Minibinder mutants against uroporphyrin-III C-methyltransferase

The target is uroporphyrin-III C-methyltransferase from Burkholderiales.

Target sequence: MPHAKRKSLKIFVKRAYEDATPEDGYRVLVDRLWPRGRSKEILALGQWARDLAPSAALRKWFGHTPTRWEAFQRRYRLELDAQEQQQRMRSLLADAKGQPITLVYGAKDEEHNQAIVLRDVLSHLSEE

Starting binder sequence: NDDETFSAAINEMTSLFKKYEFGADDDDGDGDGDGDLSDAQIKRYTDIYNALFKYARESAKKNPKHRAIFLEFLKYVLFFTDDEGVWDDYEELQ

The two are predicted to dock like this:
């Protein structure tokens, strides 16, 4: 029965400023900006997925403004619907090779950032 | 001389930020399918930017003139990102 496979992949989010742990699995940085002062050794990334980050225009518009969070989510999901972005997300899932995935982010606001949205999108995509 | 070195570091960081992050035309003018940075470009960008940032931060701690300039640079970066480390530097040096 293959239906159990739809829930086997686990995708987490973690601040770039917390220590990496083996439980994080495949670590993917999802920012355009490299986290201040973190070395490649400390971040322990499997991948820097710069191109999956929200567009510059969307980031400027959002401006870390919580009242725009609902609209940001809708706009970012629309960006991720593009064929090229879908291909990048499927490649990311394949590169993880069945490990848990941890989306690493630098944002100060832990509840209103792009990694939250991307986690949900990747989770749904992994169930297909 | 120290002021010139510091100003050069700020200018280079600003140039690298614009080239590899956003707010510059290099991402807008492309779009022909080669927008991905190579691993070598990412490594070069990361190493240079982080070294300059470390230098500028240390200089700003010791020199009020450099600190004022570095704070303006951090405000510019924070216009485009919510990075916790950049916020921490801004709050500490303010």
């Amino acid at each position: 029965m293959p239906h159990a496979k739809r829930k086997s992949l686990k995708i987490f989010v973690k601040r770039a400023y917390e220590d990496a742990t083996p439980e994080d699995g495949y670590r993917v940085l999802v920012d355009r900006l490299w986290p201040r002062g973190r070395s490649k050794e400390i971040l322990a990334l499997g991948q820097w997925a710069r191109d999956l980050a929200p567009s510059a225009a969307l980031r400027k518009w959002f401006g870390h403004t919580p009242t725009r969070w609902e609209a940001f989510q809708r706009r970012y999901r629309l960006e991720l619907d593009a064929q090229e972005q879908q291909q990048r997300m499927r490649s990311l899932l394949a590169d993880a090779k069945g490990q848990p995935i941890t989306l690493v982010y630098g944002a100060k606001d832990e509840e209103h950032n792009q990694a939250i949205v991307l986690r949900d999108v990747l989770s749904h995509l992994s169930e297909e | 001389n120290d002021d010139e070195t510091f100003s050069a570091a700020i200018n280079e960081m600003t140039s690298l930020f614009k080239k590899y992050e956003f707010g510059a035309d290099d991402d807008d003018g492309d779009g022909d399918g080669d927008g991905d940075l190579s691993d070598a470009q990412i490594k070069r960008y990361t190493d240079i930017y982080n070294a300059l940032f470390k230098y500028a931060r240390e200089s700003a701690k010791k020199n009020p003139k450099h600190r004022a300039i570095f704070l303006e640079f951090l405000k510019y970066v924070l216009f485009f990102t919510d990075d916790e480390g950049v916020w921490d530097d801004y709050e500490e040096l303010q």

All structures and binding outcomes here are computed predictions, and none has been measured.

Mutant 1. E84->F. Binder E84, in helix 4, forms a salt bridge with target R15, lies against target Y17 and K108, and shares a backbone hydrogen bond with target G106. For this mutant, the predicted affinity declines sharply. The model finds no reliable bound arrangement, so there are no new contacts to read and the cause is uncertain. The starting design remains the baseline.

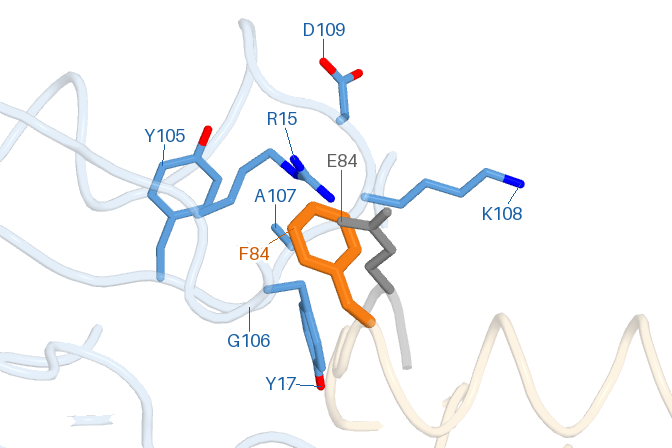
E84->F is overlaid on the baseline pose, with the old side chain in gray, the new one in orange, and target residues including R15, Y17, G106 and K108 in blue. Here and below, any dashes link polar atoms that lie close in one sampled model; the text follows the consensus of the predictions, so the two can differ.

Mutant 2. D27->K/G85->Y. Binder loop residue D27 has no lasting target contact, while G85 in helix 4 makes a backbone hydrogen bond to target R36. With both mutations, the binder is predicted to hold the target much less firmly. Its placement becomes uncertain. A ring may crowd the space around the glycine, but the two effects cannot be separated. Neither mutation is kept.

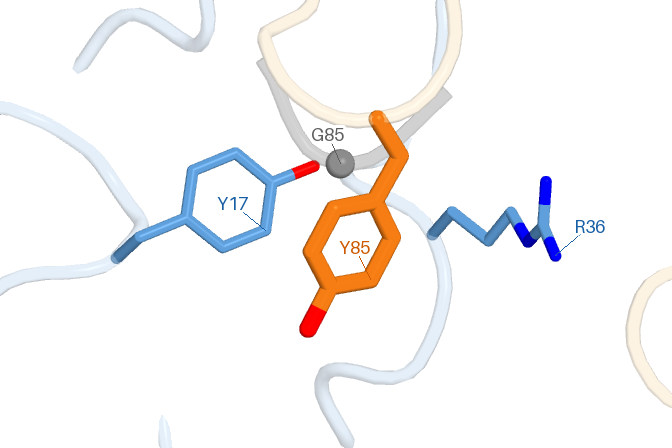
G85->Y is shown with target Y17 and R36.

Mutant 3. G85->Q. Only the binder glycine bonded to target R36 changes this time. The mutant probably binds worse, according to the prediction. Again no dependable complex emerges, suggesting that this position suits glycine's small size or backbone freedom. G85 stays.

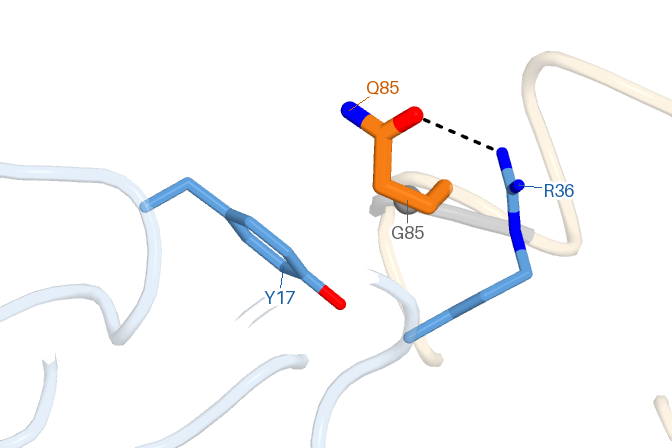
G85->Q is shown with target Y17 and R36.

Mutant 4. F79->S. Binder F79, in helix 3, has no consistent partner on the target. The computed affinity improves. Serine only grazes target R59 and K60, but neighboring binder F80 now rests against target A56. Removing the bulky ring may let the helix settle more closely. This mutant becomes the baseline.

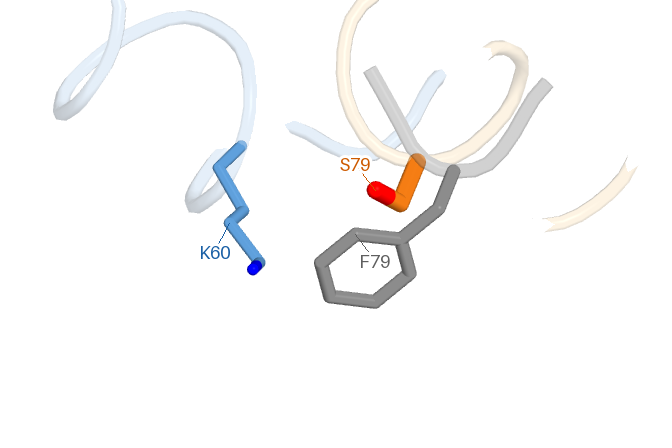
F79->S is shown with target K60.

Mutant 5. D34->L/V77->N. Binder loop residue D34 forms a salt bridge with target R88 and lies near the like charge of target E84. Binder V77, in helix 3, brushes target L33. With these mutations, the modelled hold on the target is far weaker. The binder cannot be placed reliably. Losing the charge pair or putting a polar group at a hydrophobic helix position could each contribute. The baseline stands.

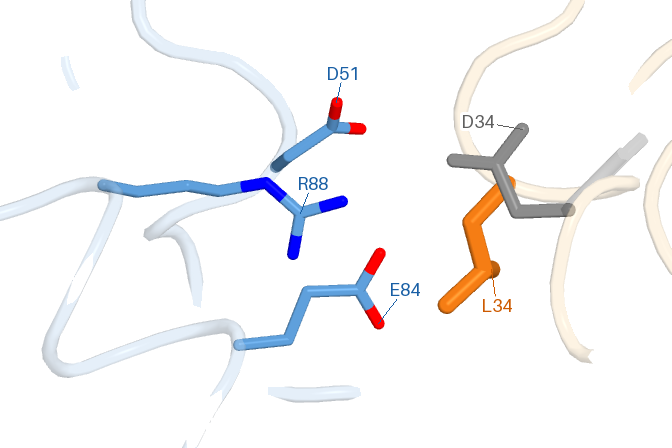
D34->L is overlaid on the baseline pose beside target D51, E84 and R88.

Mutant 6. F80->Y. Binder F80, in helix 3, sits against target A56 and K60 and makes a backbone hydrogen bond to target R59. The mutant is predicted to bind about equally well. Tyrosine preserves these contacts, and its hydroxyl appears to add little here. The baseline keeps F80.

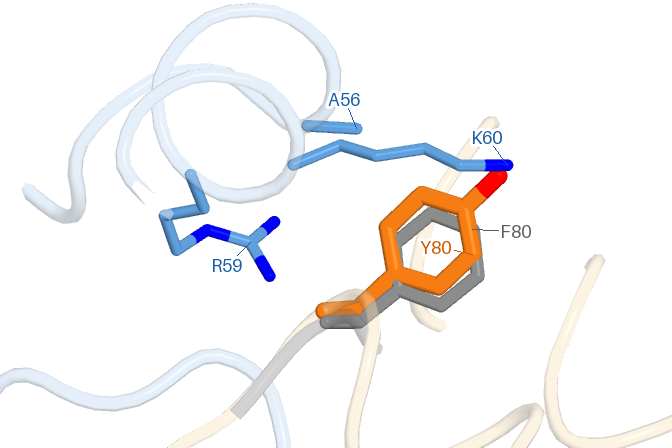
F80->Y is shown with target A56, R59 and K60.

Mutant 7. D89->H. Binder D89, in helix 4, forms a salt bridge with target R36. For this mutant, the predicted affinity falls steeply. No trustworthy pose remains to inspect. A mostly neutral histidine may suit the arginine's surroundings less well than an acid, or may disturb the binder's own helix. D89 stays.

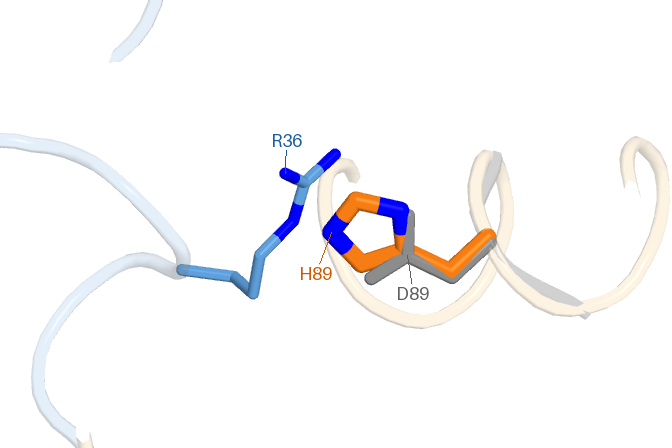
D89->H is overlaid on the baseline pose beside target R36.

Mutant 8. Y20->L. Binder Y20, in helix 1, contacts target L33 and W48 and makes backbone hydrogen bonds to target R32 and R50. With leucine, the binder is expected to hold the target much more firmly. L20 keeps the backbone bonds and the L33 contact but leaves W48. Binder N50 gains a hydrogen bond to target R36, and binder R57 no longer sits near that like charge. The smaller hydrophobic side chain may allow better seating overall, even though binder D89 loses its salt bridge and binder D83 approaches the like-charged target D31. This is the new baseline.

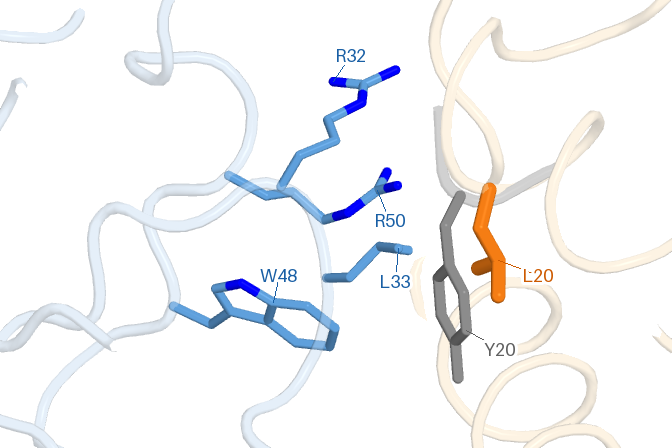
Y20->L is shown with target R32, L33, W48 and R50.

Mutant 9. F17->V. Binder F17, in helix 1, leans on target L33. The mutant probably binds far worse, by the model's estimate. Valine still reaches L33, but binder F80 loses target A56 and R59. Near target R36, binder N50 loses its bond and binder R57 moves close again. The short, branched side chain may shift the binder in a way that a restored D89 salt bridge and a backbone bond from binder E21 to target R59 cannot offset. F17 stays.

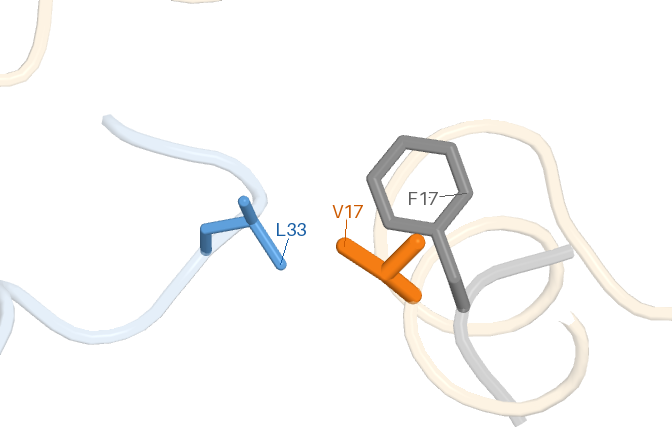
F17->V is shown with target L33.

Mutant 10. F80->L. Binder F80 contacts target A56, R59 and K60. For the leucine mutant, the computed affinity declines. L80 retains only K60, and the hydrogen bonds from binder L20 to target R32 and binder N50 to target R36 disappear, although binder E21 and D89 gain contacts. An aromatic ring probably covers this target helix better than leucine can. The baseline is unchanged.

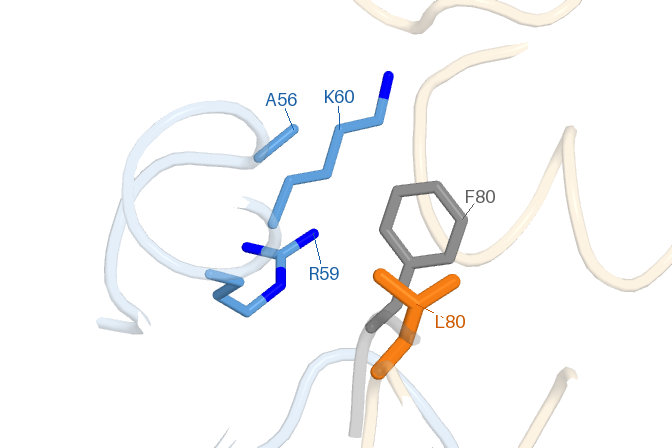
F80->L is shown with target A56, R59 and K60.

Mutant 11. L20->Y/W87->L. Binder L20 touches target L33 and makes backbone bonds to target R32 and R50, while binder W87, in helix 4, lies against target H64 and K108. With this pair, the binder is predicted to hold on far less firmly. Y20 keeps the backbone bonds but loses L33, and L87 loses H64. Binder N50 and D82 also lose hydrogen bonds, though binder D88 gains a salt bridge to target K108. Reversing Y20->L probably explains some of the drop, leaving the cost of W87->L unknown. Neither is kept.

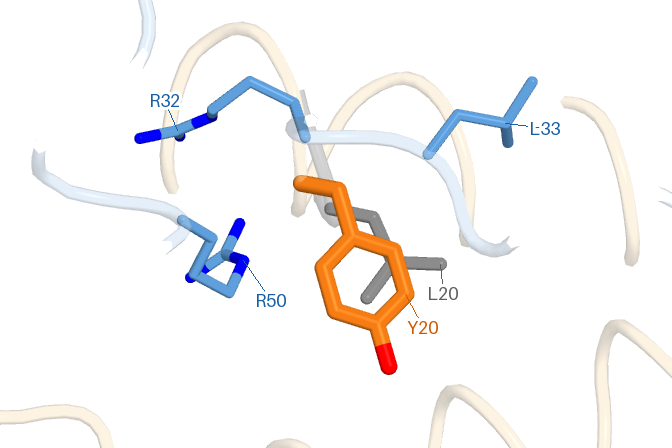
L20->Y is shown with target R32, L33 and R50.

Mutant 12. D83->M. Binder loop residue D83 rests against and hydrogen-bonds to target Y17, close to the negative charge of target D31. In the model, the mutant likely binds worse. Methionine touches target Y17, P35 and G106 but loses the hydrogen bond. At target R36, binder N50 lets go while binder R57 and D89 move in. The polar bond to Y17 may matter more than extra packing or relief from charge repulsion. D83 stays.

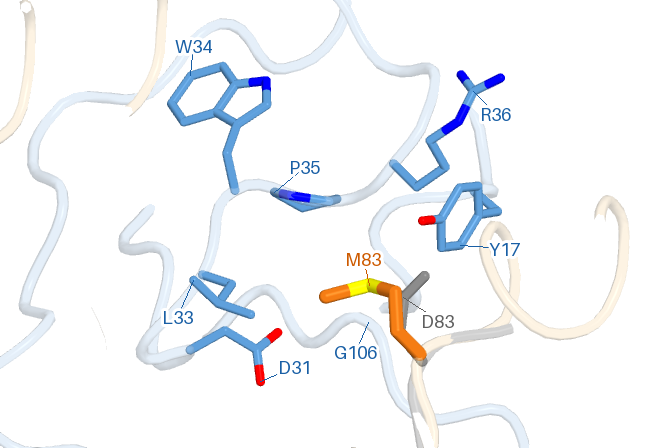
D83->M is shown with target residues including Y17, D31, P35 and G106.

Mutant 13. K54->D/F80->Y. Binder K54, in helix 2, makes no persistent target contact, and binder F80 contacts target A56, R59 and K60. For the double mutant, the predicted affinity improves. D54 forms a salt bridge with target R36, while Y80 keeps the old contacts and adds a hydrogen bond to K60. Since F80->Y alone is neutral on an earlier baseline, the charge reversal is a plausible contributor, but it is not tested alone. Both mutations enter the baseline.

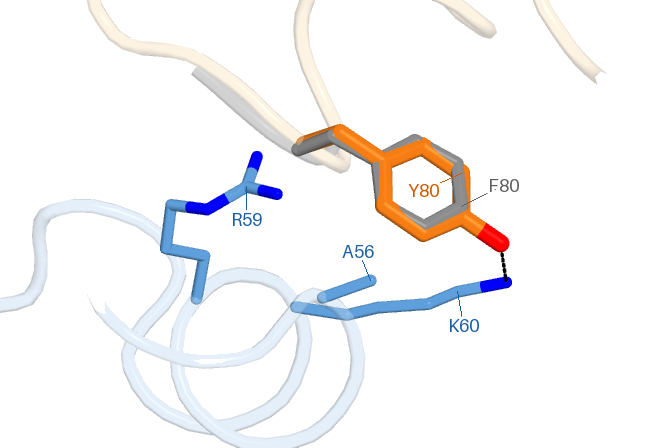
F80->Y is shown with target A56, R59 and K60.

Mutant 14. E84->Y. Binder E84 still pairs with target R15, touches target Y17 and K108, and bonds to the backbone of target G106. With tyrosine, the binder is expected to hold the target about as firmly. The ring lies along R15 and the position's other contacts persist, though binder G85 loses a backbone bond to target Y17. Packing may compensate for the missing salt bridge. The contacts do not explain the contrast with E84->F, which could reflect the hydroxyl or the different baseline. E84 stays.

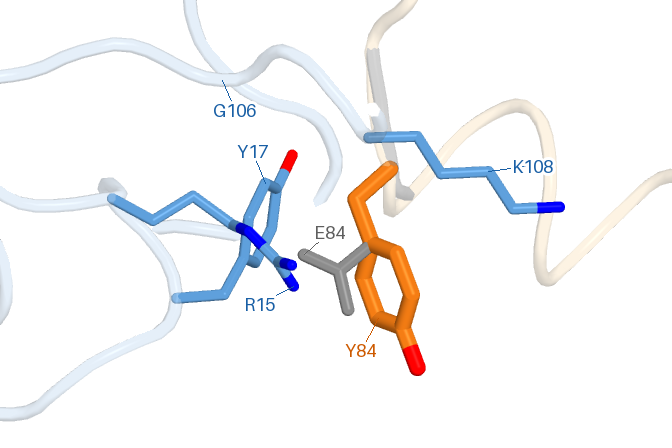
E84->Y is shown with target R15, Y17, G106 and K108.

Mutant 15. Y80->F/W87->Y. Binder Y80 contacts target A56 and R59 and hydrogen-bonds to target K60, while binder W87 touches target H64 and K108. The prediction is that this mutant binds about equally well. F80 loses only the hydrogen bond to K60. Y87 keeps K108 but leaves H64, which gains a backbone bond from binder D82. Retaining rings at both positions may preserve enough packing. The baseline does not change.

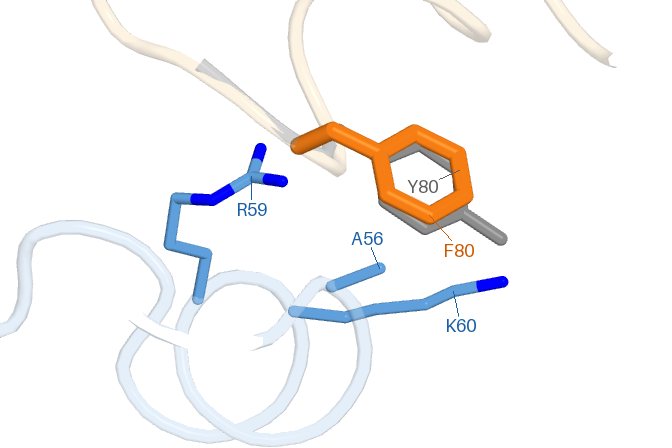
Y80->F is shown with target A56, R59 and K60.

Mutant 16. F17->Y/N50->F. Binder F17 rests on target L33, and binder N50, in helix 2, hydrogen-bonds to target R36. For this pair, the computed affinity holds roughly steady. Binder Y17 keeps the L33 contact, F50 lies against target W34 and R36, and binder E21 reaches target A56. The added packing may balance the lost hydrogen bond. Neither mutation is carried forward.

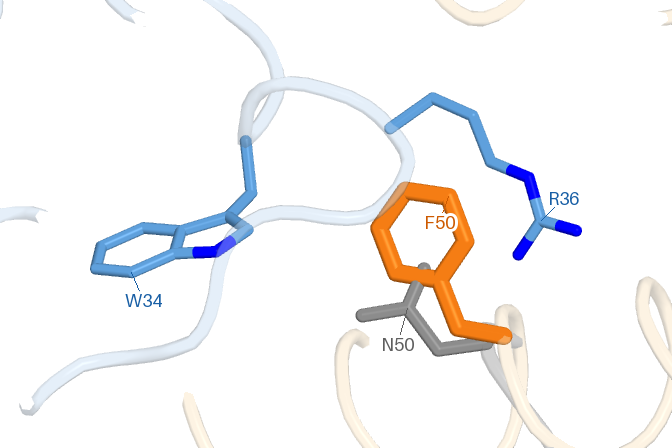
N50->F is shown with target W34 and R36.

The best design is mutant 13, which carries Y20->L/K54->D/F79->S/F80->Y and is predicted to bind far better than the start, with a confidently modelled interface.

Final binder sequence: NDDETFSAAINEMTSLFKKLEFGADDDDGDGDGDGDLSDAQIKRYTDIYNALFDYARESAKKNPKHRAIFLEFLKYVLSYTDDEGVWDDYEELQ

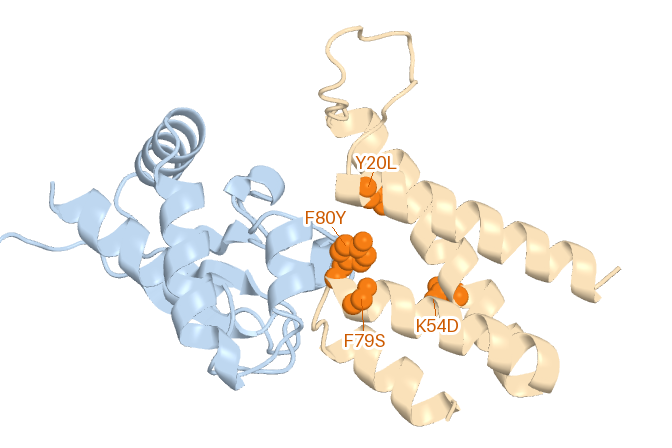
The final complex shows the target in pale blue and the binder in pale orange, with side chains that differ from the start as orange spheres.

The predictions favor a binder that covers target L33 with an aromatic ring at position 17 and leucine at 20. Against the target helix bearing A56, R59 and K60, they favor phenylalanine or tyrosine at binder position 80, beside a small serine at 79. Target R36 appears to suit acidic neighbors, binder D54 and D89, along with a hydrogen-bonding or aromatic partner at binder position 50.

Binder residues 82 to 87 carry much of the remaining interface. In the favored arrangement, D82 bonds to the target backbone at K108 and D109, D83 hydrogen-bonds to target Y17, and position 85 is glycine. Glutamate or tyrosine at 84 meets target R15, and an aromatic residue at 87 lies against target K108.

The predictions argue against replacing the binder's rings with valine at 17 or leucine at 80, and against tyrosine at 20, phenylalanine at 79, methionine at 83, larger residues at 85 and histidine at 89. Phenylalanine at 84 is also disfavored, at least in the starting design.